Biochemist: The target's only tryptophan sits in a loop near the end of its chain, at the edge of the binding site. The target is a DUF5659 domain-containing protein from a marine sediment metagenome, and the binder is a nanobody, numbered sequentially.

Target sequence: MYKTSDTALAAFLVTQGFPLDAIDYANPRYEFIFSDGNLDVDKIKEAATNYLIGEARVDPAVYNRVLRKLTKIVRVQGRWEQ

Starting nanobody: QVQLQESGGGLVQAGGSLRLSCAASGTTLSINVVGWYRQAPGKERELVASIYPVGITSYADSVKGRFTISRDNAKNTVYLQMNSLKPEDTAVYYCAVARLNLSSLRLYYDYWGQGTQVTVSS

Modelled complex:
């Protein structure tokens, strides 16, 4: 399980194909939860590190759409499957 | 518009090697999740290997250590190197490209090649 409150990082991970499992709203600061599915958490951490050190690449149109969607979802404490 | 063409299949003796290629047009493989699937007669299609845009790879347990997926971004091509082949690896092998559905945030494999036959004789 990998968790982050960084919406921009979460959008990157979704754009790379890592499955978003849930958003936890129980804390003052929400958390995006990525469960392993068929990938172990170390691969998700590797992708996150590439993002943080400036080595990430994305399709900017897809990334922007995902980032906007996640930002909107957390603002209304919603769900994305609809 | 999106086209995937597999090549490199054939007949090989057990213990041998083959390299499959998947060349794409109409999409950029380096920004998509690409998978190799296989389907043996009478069986369901199964994921064998996948490569993520960041270069992270994943393998089915049955092929770990024997198969290697790789990508050549300049040629827009994904490969499957298959070593130590067994008769159980006999199948039609398909290249597939997943797309992120922006409404569900889930991956769907929307584009498939025609498949290439791999036959491993004992």
């Amino acid at each position: 399980m990998y968790k982050t409150s960084d919406t921009a990082l979460a959008a990157f991970l979704v754009t790379q194909g890592f499955p978003l499992d849930a958003i936890d709203y129980a804390n003052p600061r929400y958390e995006f939860i990525f469960s392993d599915g068929n990938l172990d958490v170390d691969k998700i951490k590797e992708a996150a590190t590439n993002y943080l050190i400036g080595e990430a690449r994305v399709d900017p149109a897809v990334y922007n759409r995902v980032l906007r969607k996640l930002t909107k979802i957390v603002r209304v404490q919603g769900r994305w499957e609809q | 518009q999106v086209q995937l063409q597999e090549s490199g299949g054939g007949l090989v003796q057990a213990g041998g090697s083959l390299r499959l290629s998947c060349a794409a047009s109409g999409t950029t493989l380096s920004i998509n999740v690409v998978g190799w699937y296989r389907q043996a007669p009478g069986k369901e299609r199964e994921l064998v290997a996948s490569i993520y845009p960041v270069g992270i790879t994943s393998y089915a347990d049955s092929v770990k250590g024997r198969f290697t997926i790789s990508r050549d971004n300049a040629k827009n091509t994904v490969y499957l190197q298959m070593n130590s082949l067994k008769p159980e690896d006999t199948a039609v092998y398909y290249c597939a490209v997943a797309r992120l559905n922006l409404s569900s945030l889930r991956l769907y494999y929307d584009y498939w090649g025609q498949g290439t036959q791999v036959t491993v004789s004992s």

How do they meet?

Structural biologist: Every structure and change in binding here is computed, not measured. The nanobody's CDR3 loop reaches that tryptophan, Trp80, along with target Val14, Arg65 and Lys69. CDR2 lies against target Phe12, Gln16, Phe18 and the helix carrying Lys43, while CDR1 touches Asp59. Each candidate is compared with the incumbent, the best design so far.

Biochemist: What does Val33 to Ser do in the binder's CDR1?

Structural biologist: Predicted affinity increases, making this the incumbent. Both side chains only graze target Gln16, though binder Ser103 now packs against target Glu81. A small polar residue may let the loops settle differently, but the local contacts don't explain the gain.

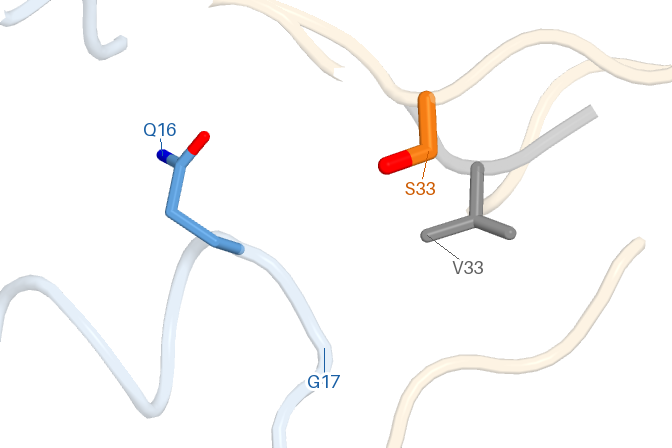
Val33 to Ser near target Gln16 and Gly17, with the old side chain gray, the new one orange and target residues blue. In every panel, a dashed line is a polar contact in that particular model; only those that persist from model to model count as bonds in the text.

Biochemist: And Ser33 to Pro, with Leu100 to Gln in CDR3?

Structural biologist: Predicted affinity decreases sharply, and no reliable binding pose emerges. The incumbent's Leu100 rests on target Val14 and Val62, greasy partners for a polar amide, while proline restricts the backbone. Either edit could be responsible.

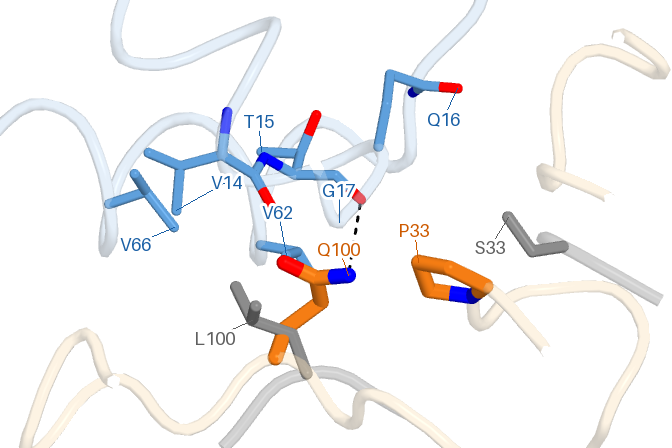
Leu100 to Gln and Ser33 to Pro, with target Val14, Gln16 and Val62.

Biochemist: How about Leu105 to Ile, also in CDR3?

Structural biologist: It brings a large decrease in predicted affinity. Leu105 fits among target Val14, Lys69 and Trp80, and with isoleucine the nanobody can't be placed confidently. The two are equal in size, so branching nearer the backbone probably spoils the fit.

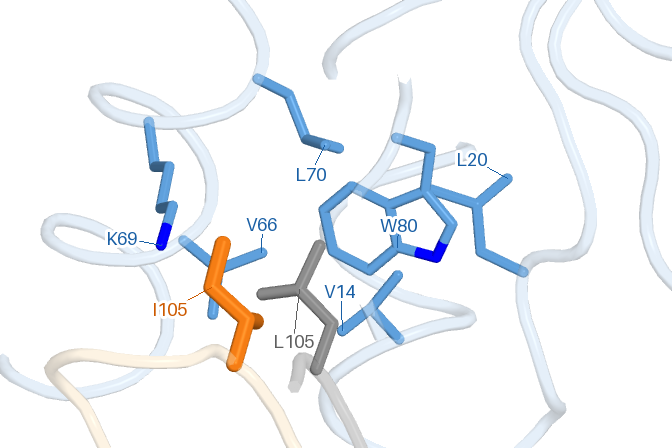
Leu105 to Ile, with target Val14, Lys69 and Trp80.

Biochemist: What about Leu102 to Arg, Ser103 to Asp and Arg106 to Glu, all in CDR3?

Structural biologist: Predicted affinity decreases steeply, leaving the pose uncertain. Leu102 packs against target Arg65 and Val66, Ser103 shares a backbone hydrogen bond with Glu81, and Arg106 brushes the loop around Pro19. The edits could put positive charge beside Arg65 and negative charge beside Glu81 and Asp21, but their effects can't be separated.

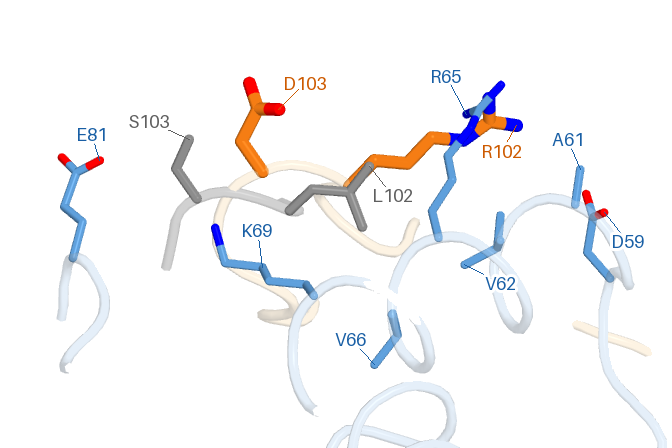
Leu102 to Arg and Ser103 to Asp, laid onto the incumbent's pose, with target Arg65, Val66, Lys69 and Glu81.

Biochemist: And the binder's Leu100 to Tyr?

Structural biologist: The decrease in predicted affinity is large, with no dependable model of the complex. The space leucine occupies beside target Val14 and Val62 may be too tight for a ring with a polar tip.

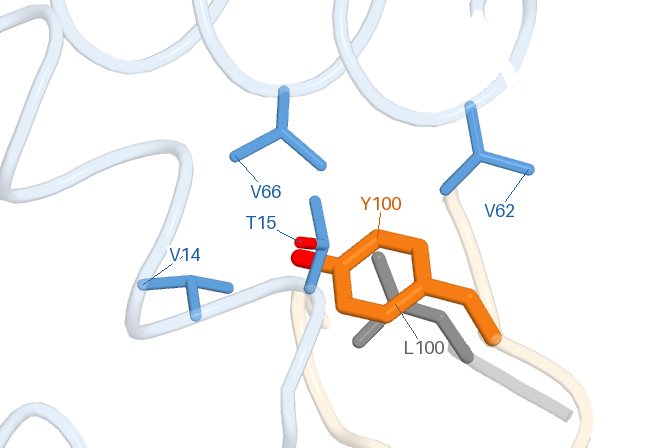
Leu100 to Tyr, with target Val14, Thr15, Val62 and Val66.

Biochemist: What happens with Ser104 to Gly in CDR3?

Structural biologist: Predicted affinity decreases greatly, and the pose becomes unreliable. Ser104 has only glancing contact with target Trp80 and Glu81, so lost packing explains little. Glycine's flexibility may loosen the loop between Ser103 and Leu105.

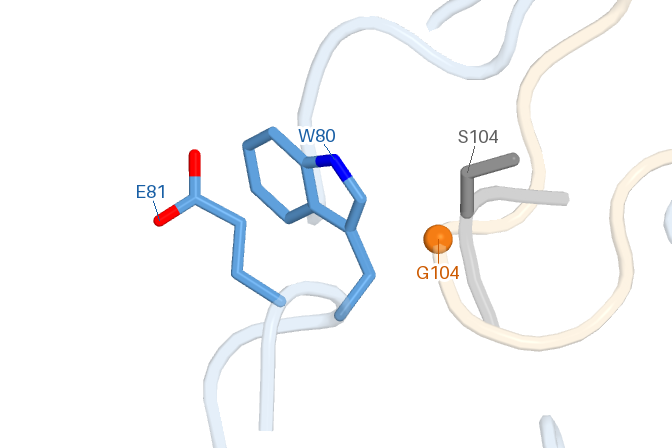
Ser104 to Gly, with target Trp80 and Glu81.

Biochemist: Over in CDR2, what does Pro53 to Glu do?

Structural biologist: It decreases predicted affinity. Proline packs against target Gln16, whereas glutamate lies against Arg57, and binder Ile31 loses its contact with target Asp59. An opposite charge nearby apparently doesn't repay the lost packing and perhaps the lost rigidity.

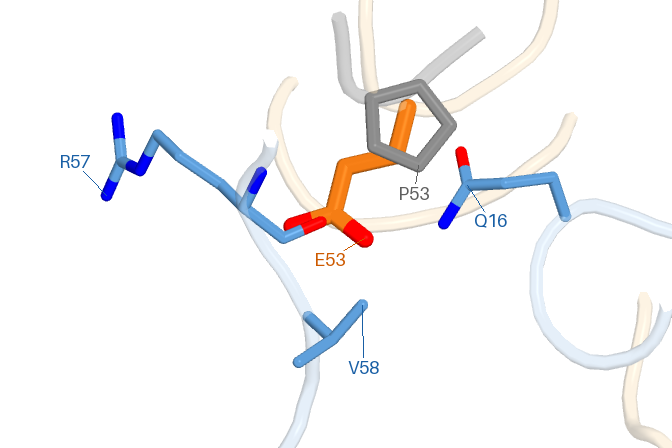
Pro53 to Glu, with target Gln16, Arg57 and Val58.

Biochemist: And the binder's Leu105 to Tyr?

Structural biologist: Predicted affinity decreases heavily, with no convincing pose. Tyrosine is bulkier and more polar than the leucine nestled among target Val14, Lys69 and Trp80. Taken with isoleucine, this suggests a spot selective for shape.

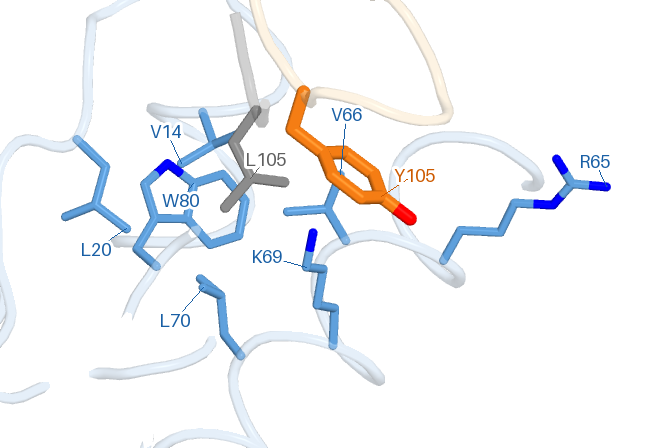
Leu105 to Tyr, with target Val14, Lys69, Leu70 and Trp80.

Biochemist: How does a candidate with Tyr52 to Phe in CDR2 and Leu102 to Phe in CDR3 fare?

Structural biologist: Predicted affinity increases, and both edits carry forward. Phe52 keeps tyrosine's contact with target Phe18 but drops Leu39. Phe102 retains the packing on target Arg65 and Val66 and the backbone hydrogen bond to Lys69, and adds Val62. Broader coverage of that helix is a plausible benefit, though neither edit is isolated.

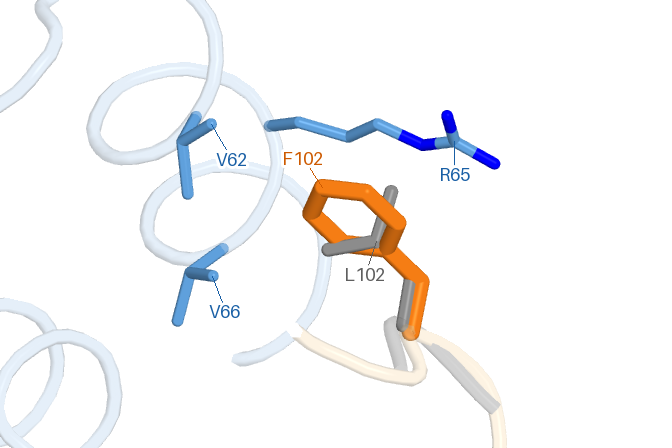
Leu102 to Phe, with target Val62, Arg65 and Val66.

Biochemist: What about Ile31 to Val in CDR1, with Phe52 to Leu and Thr57 to Ser in CDR2?

Structural biologist: Together they increase predicted affinity, giving a new incumbent. Val31 still packs against target Val58 and Asp59, and Ser57 keeps the backbone hydrogen bond to Lys43. Leu52 touches target Gln16 as well as Phe18, and binder Val54 gains Asn50. Smaller side chains may let this face sit closer, but this candidate can't show which edit matters.

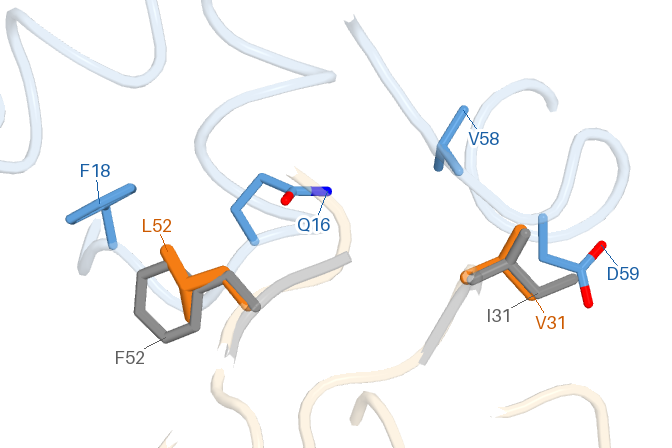
Ile31 to Val and Phe52 to Leu, with target Gln16, Phe18, Val58 and Asp59.

Biochemist: And Leu52 to Phe together with Leu105 to Ile in the binder?

Structural biologist: A large decrease in predicted affinity follows, with no trustworthy pose. The pair alters both the CDR2 contact at target Gln16 and Phe18 and the CDR3 contact at Val14, Lys69 and Trp80. Ile105 is harmful alone in an earlier design, so it may be enough here.

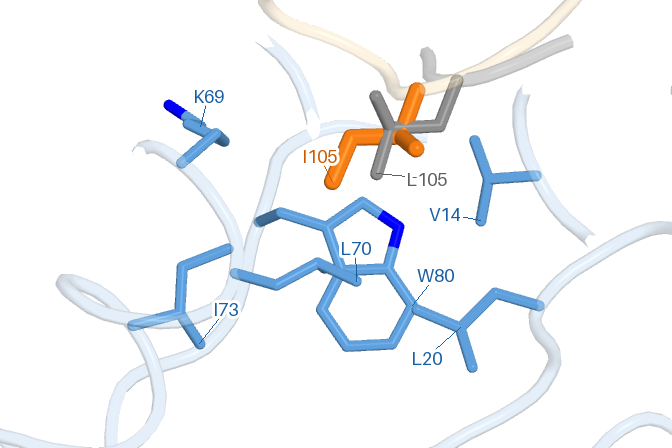
Leu105 to Ile, with target Val14, Lys69, Ile73 and Trp80.

Biochemist: What of Leu52 to Tyr and Ser58 to Asp in CDR2, plus Leu107 to Tyr in CDR3?

Structural biologist: Predicted affinity decreases drastically, and the complex can't be modelled with confidence. In the incumbent, Leu52 meets target Gln16 and Phe18, Ser58 skims Lys43, and Leu107 rests on Gly17. The rings might crowd that surface, and any attraction between aspartate and Lys43 seems insufficient, but no single cause can be identified.

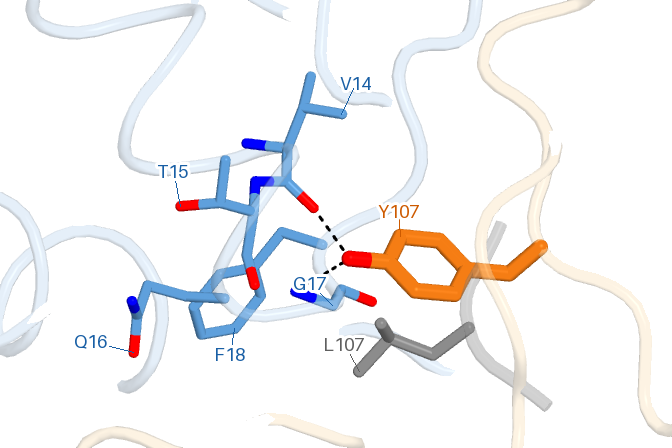
Leu107 to Tyr, with target Gln16, Gly17 and Phe18.

Biochemist: And the binder's Leu52 to Phe by itself?

Structural biologist: Predicted affinity decreases sharply. Phenylalanine keeps target Phe18 but loses Gln16, while binder Ser104 picks up target Gln82. Leucine is therefore favored here, perhaps because it fits against both neighbors. An earlier incumbent carries Phe52, so the size of the penalty may depend on the surrounding edits.

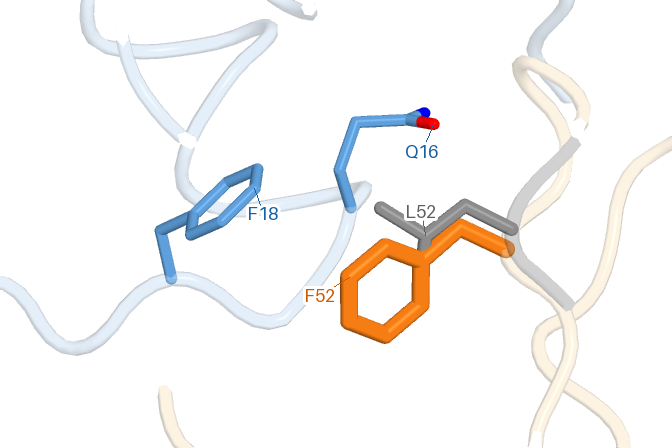
Leu52 to Phe, with target Gln16 and Phe18.

Biochemist: How about Val54 to Leu and Ser58 to Trp in CDR2, with Phe102 to Tyr in CDR3?

Structural biologist: That combination decreases predicted affinity. Leu54 adds target Ala47 and Ala56 to valine's partners, Phe12 and Asn50. Trp58 finds no lasting contact where serine grazes Lys43, and Tyr102 keeps phenylalanine's contacts. These changes don't pinpoint the loss, but they show that extra contacts needn't make a better design.

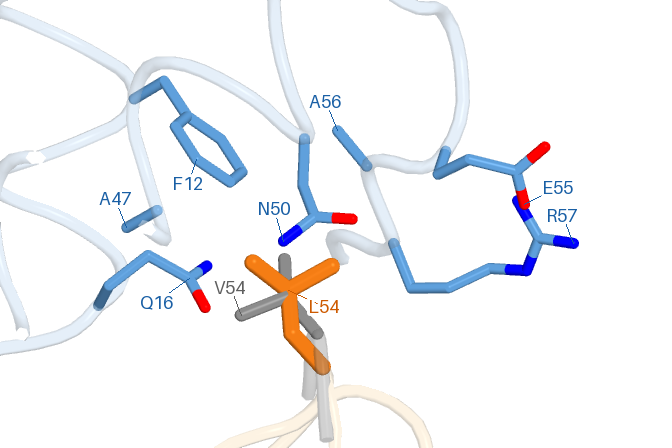
Val54 to Leu, with target Phe12, Ala47, Asn50 and Ala56.

Biochemist: What does the binder's Leu100 to Val do?

Structural biologist: Predicted affinity increases, and this candidate becomes the incumbent. Leucine packs against target Val14 in the preceding design, while valine packs against Val62. Given the outcomes with glutamine and tyrosine, a compact nonpolar side chain seems to suit this space.

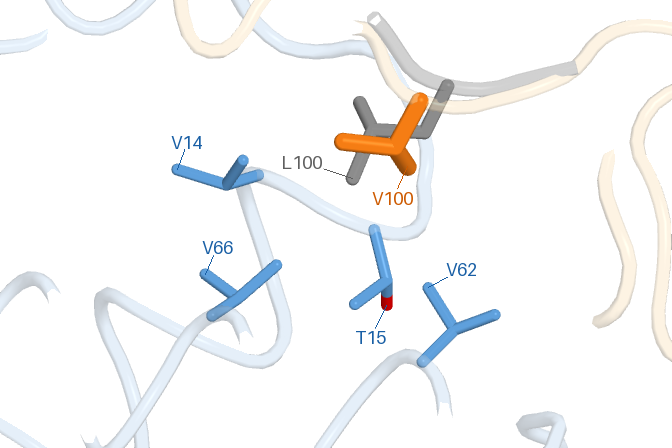
Leu100 to Val, with target Val14, Thr15, Val62 and Val66.

Biochemist: And Arg106 to Leu in CDR3?

Structural biologist: Predicted affinity decreases by a wide margin, and no pose is reliable. Arg106 packs against target Pro19 and hydrogen-bonds to the backbone of Leu20. Leucine's side chain has neither the reach nor a hydrogen-bond donor, which probably explains the loss.

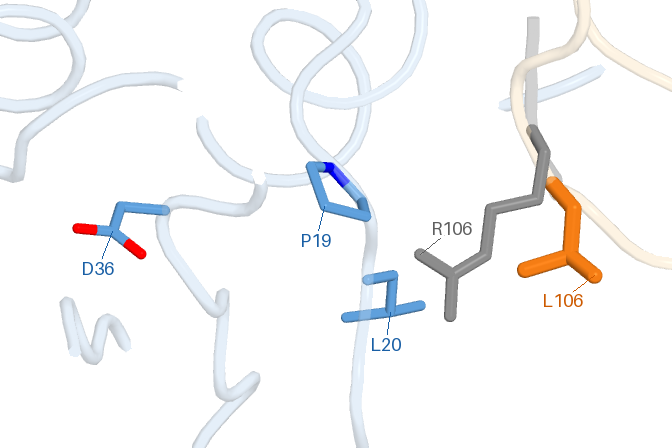
Arg106 to Leu, with target Pro19, Leu20 and Asp36.

Biochemist: Which design is best overall?

Structural biologist: The incumbent carrying Ile31 to Val, Val33 to Ser, Tyr52 to Leu, Thr57 to Ser, Leu100 to Val and Leu102 to Phe. Its predicted affinity is far above the starting design's, and its interface is modelled confidently.

Final nanobody: QVQLQESGGGLVQAGGSLRLSCAASGTTLSVNSVGWYRQAPGKERELVASILPVGISSYADSVKGRFTISRDNAKNTVYLQMNSLKPEDTAVYYCAVARVNFSSLRLYYDYWGQGTQVTVSS

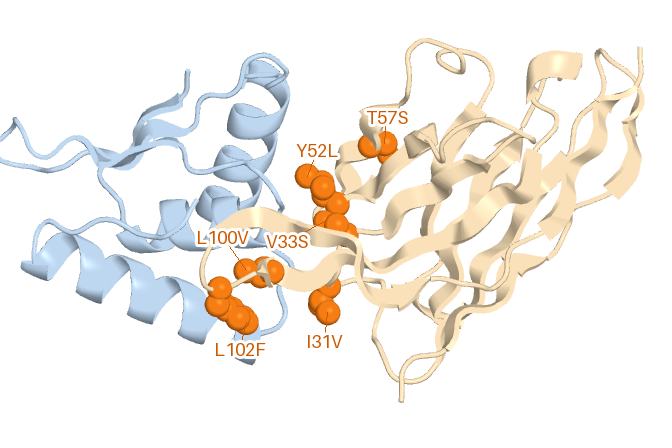
The whole final complex, with the target pale blue, the binder pale orange and side chains that differ from the start as orange spheres.

Biochemist: So what does this target want from a binder?

Structural biologist: The predictions favor closely fitted nonpolar side chains supported by hydrogen bonds. In CDR3, that means Leu105 against target Lys69 and Trp80, compact Val100 against Val62, and Arg106 reaching the backbone of Leu20. Phe102 covers target Val62, Arg65 and Val66, although its own contribution isn't isolated. Ser103 and Ser104 make backbone hydrogen bonds to target Glu81 and Trp80, and Leu107 rests on Gly17.

In CDR2, the predictions favor Leu52 against target Gln16 and Phe18, with Pro53 beside it. Val54 packs against target Phe12 and Asn50, Ile56 lies along the Lys43 helix, and Ser57 and Ser58 hydrogen-bond to Lys43. In CDR1, Val31 meets target Val58 and Asp59, and serine is preferred to valine at 33.

On the binder, the predictions argue against isoleucine or tyrosine at 105, tyrosine at 100, glycine at 104, leucine at 106, glutamate at 53 and, in this setting, phenylalanine at 52. New charges in CDR3 are also suspect, though that evidence comes only from combined edits.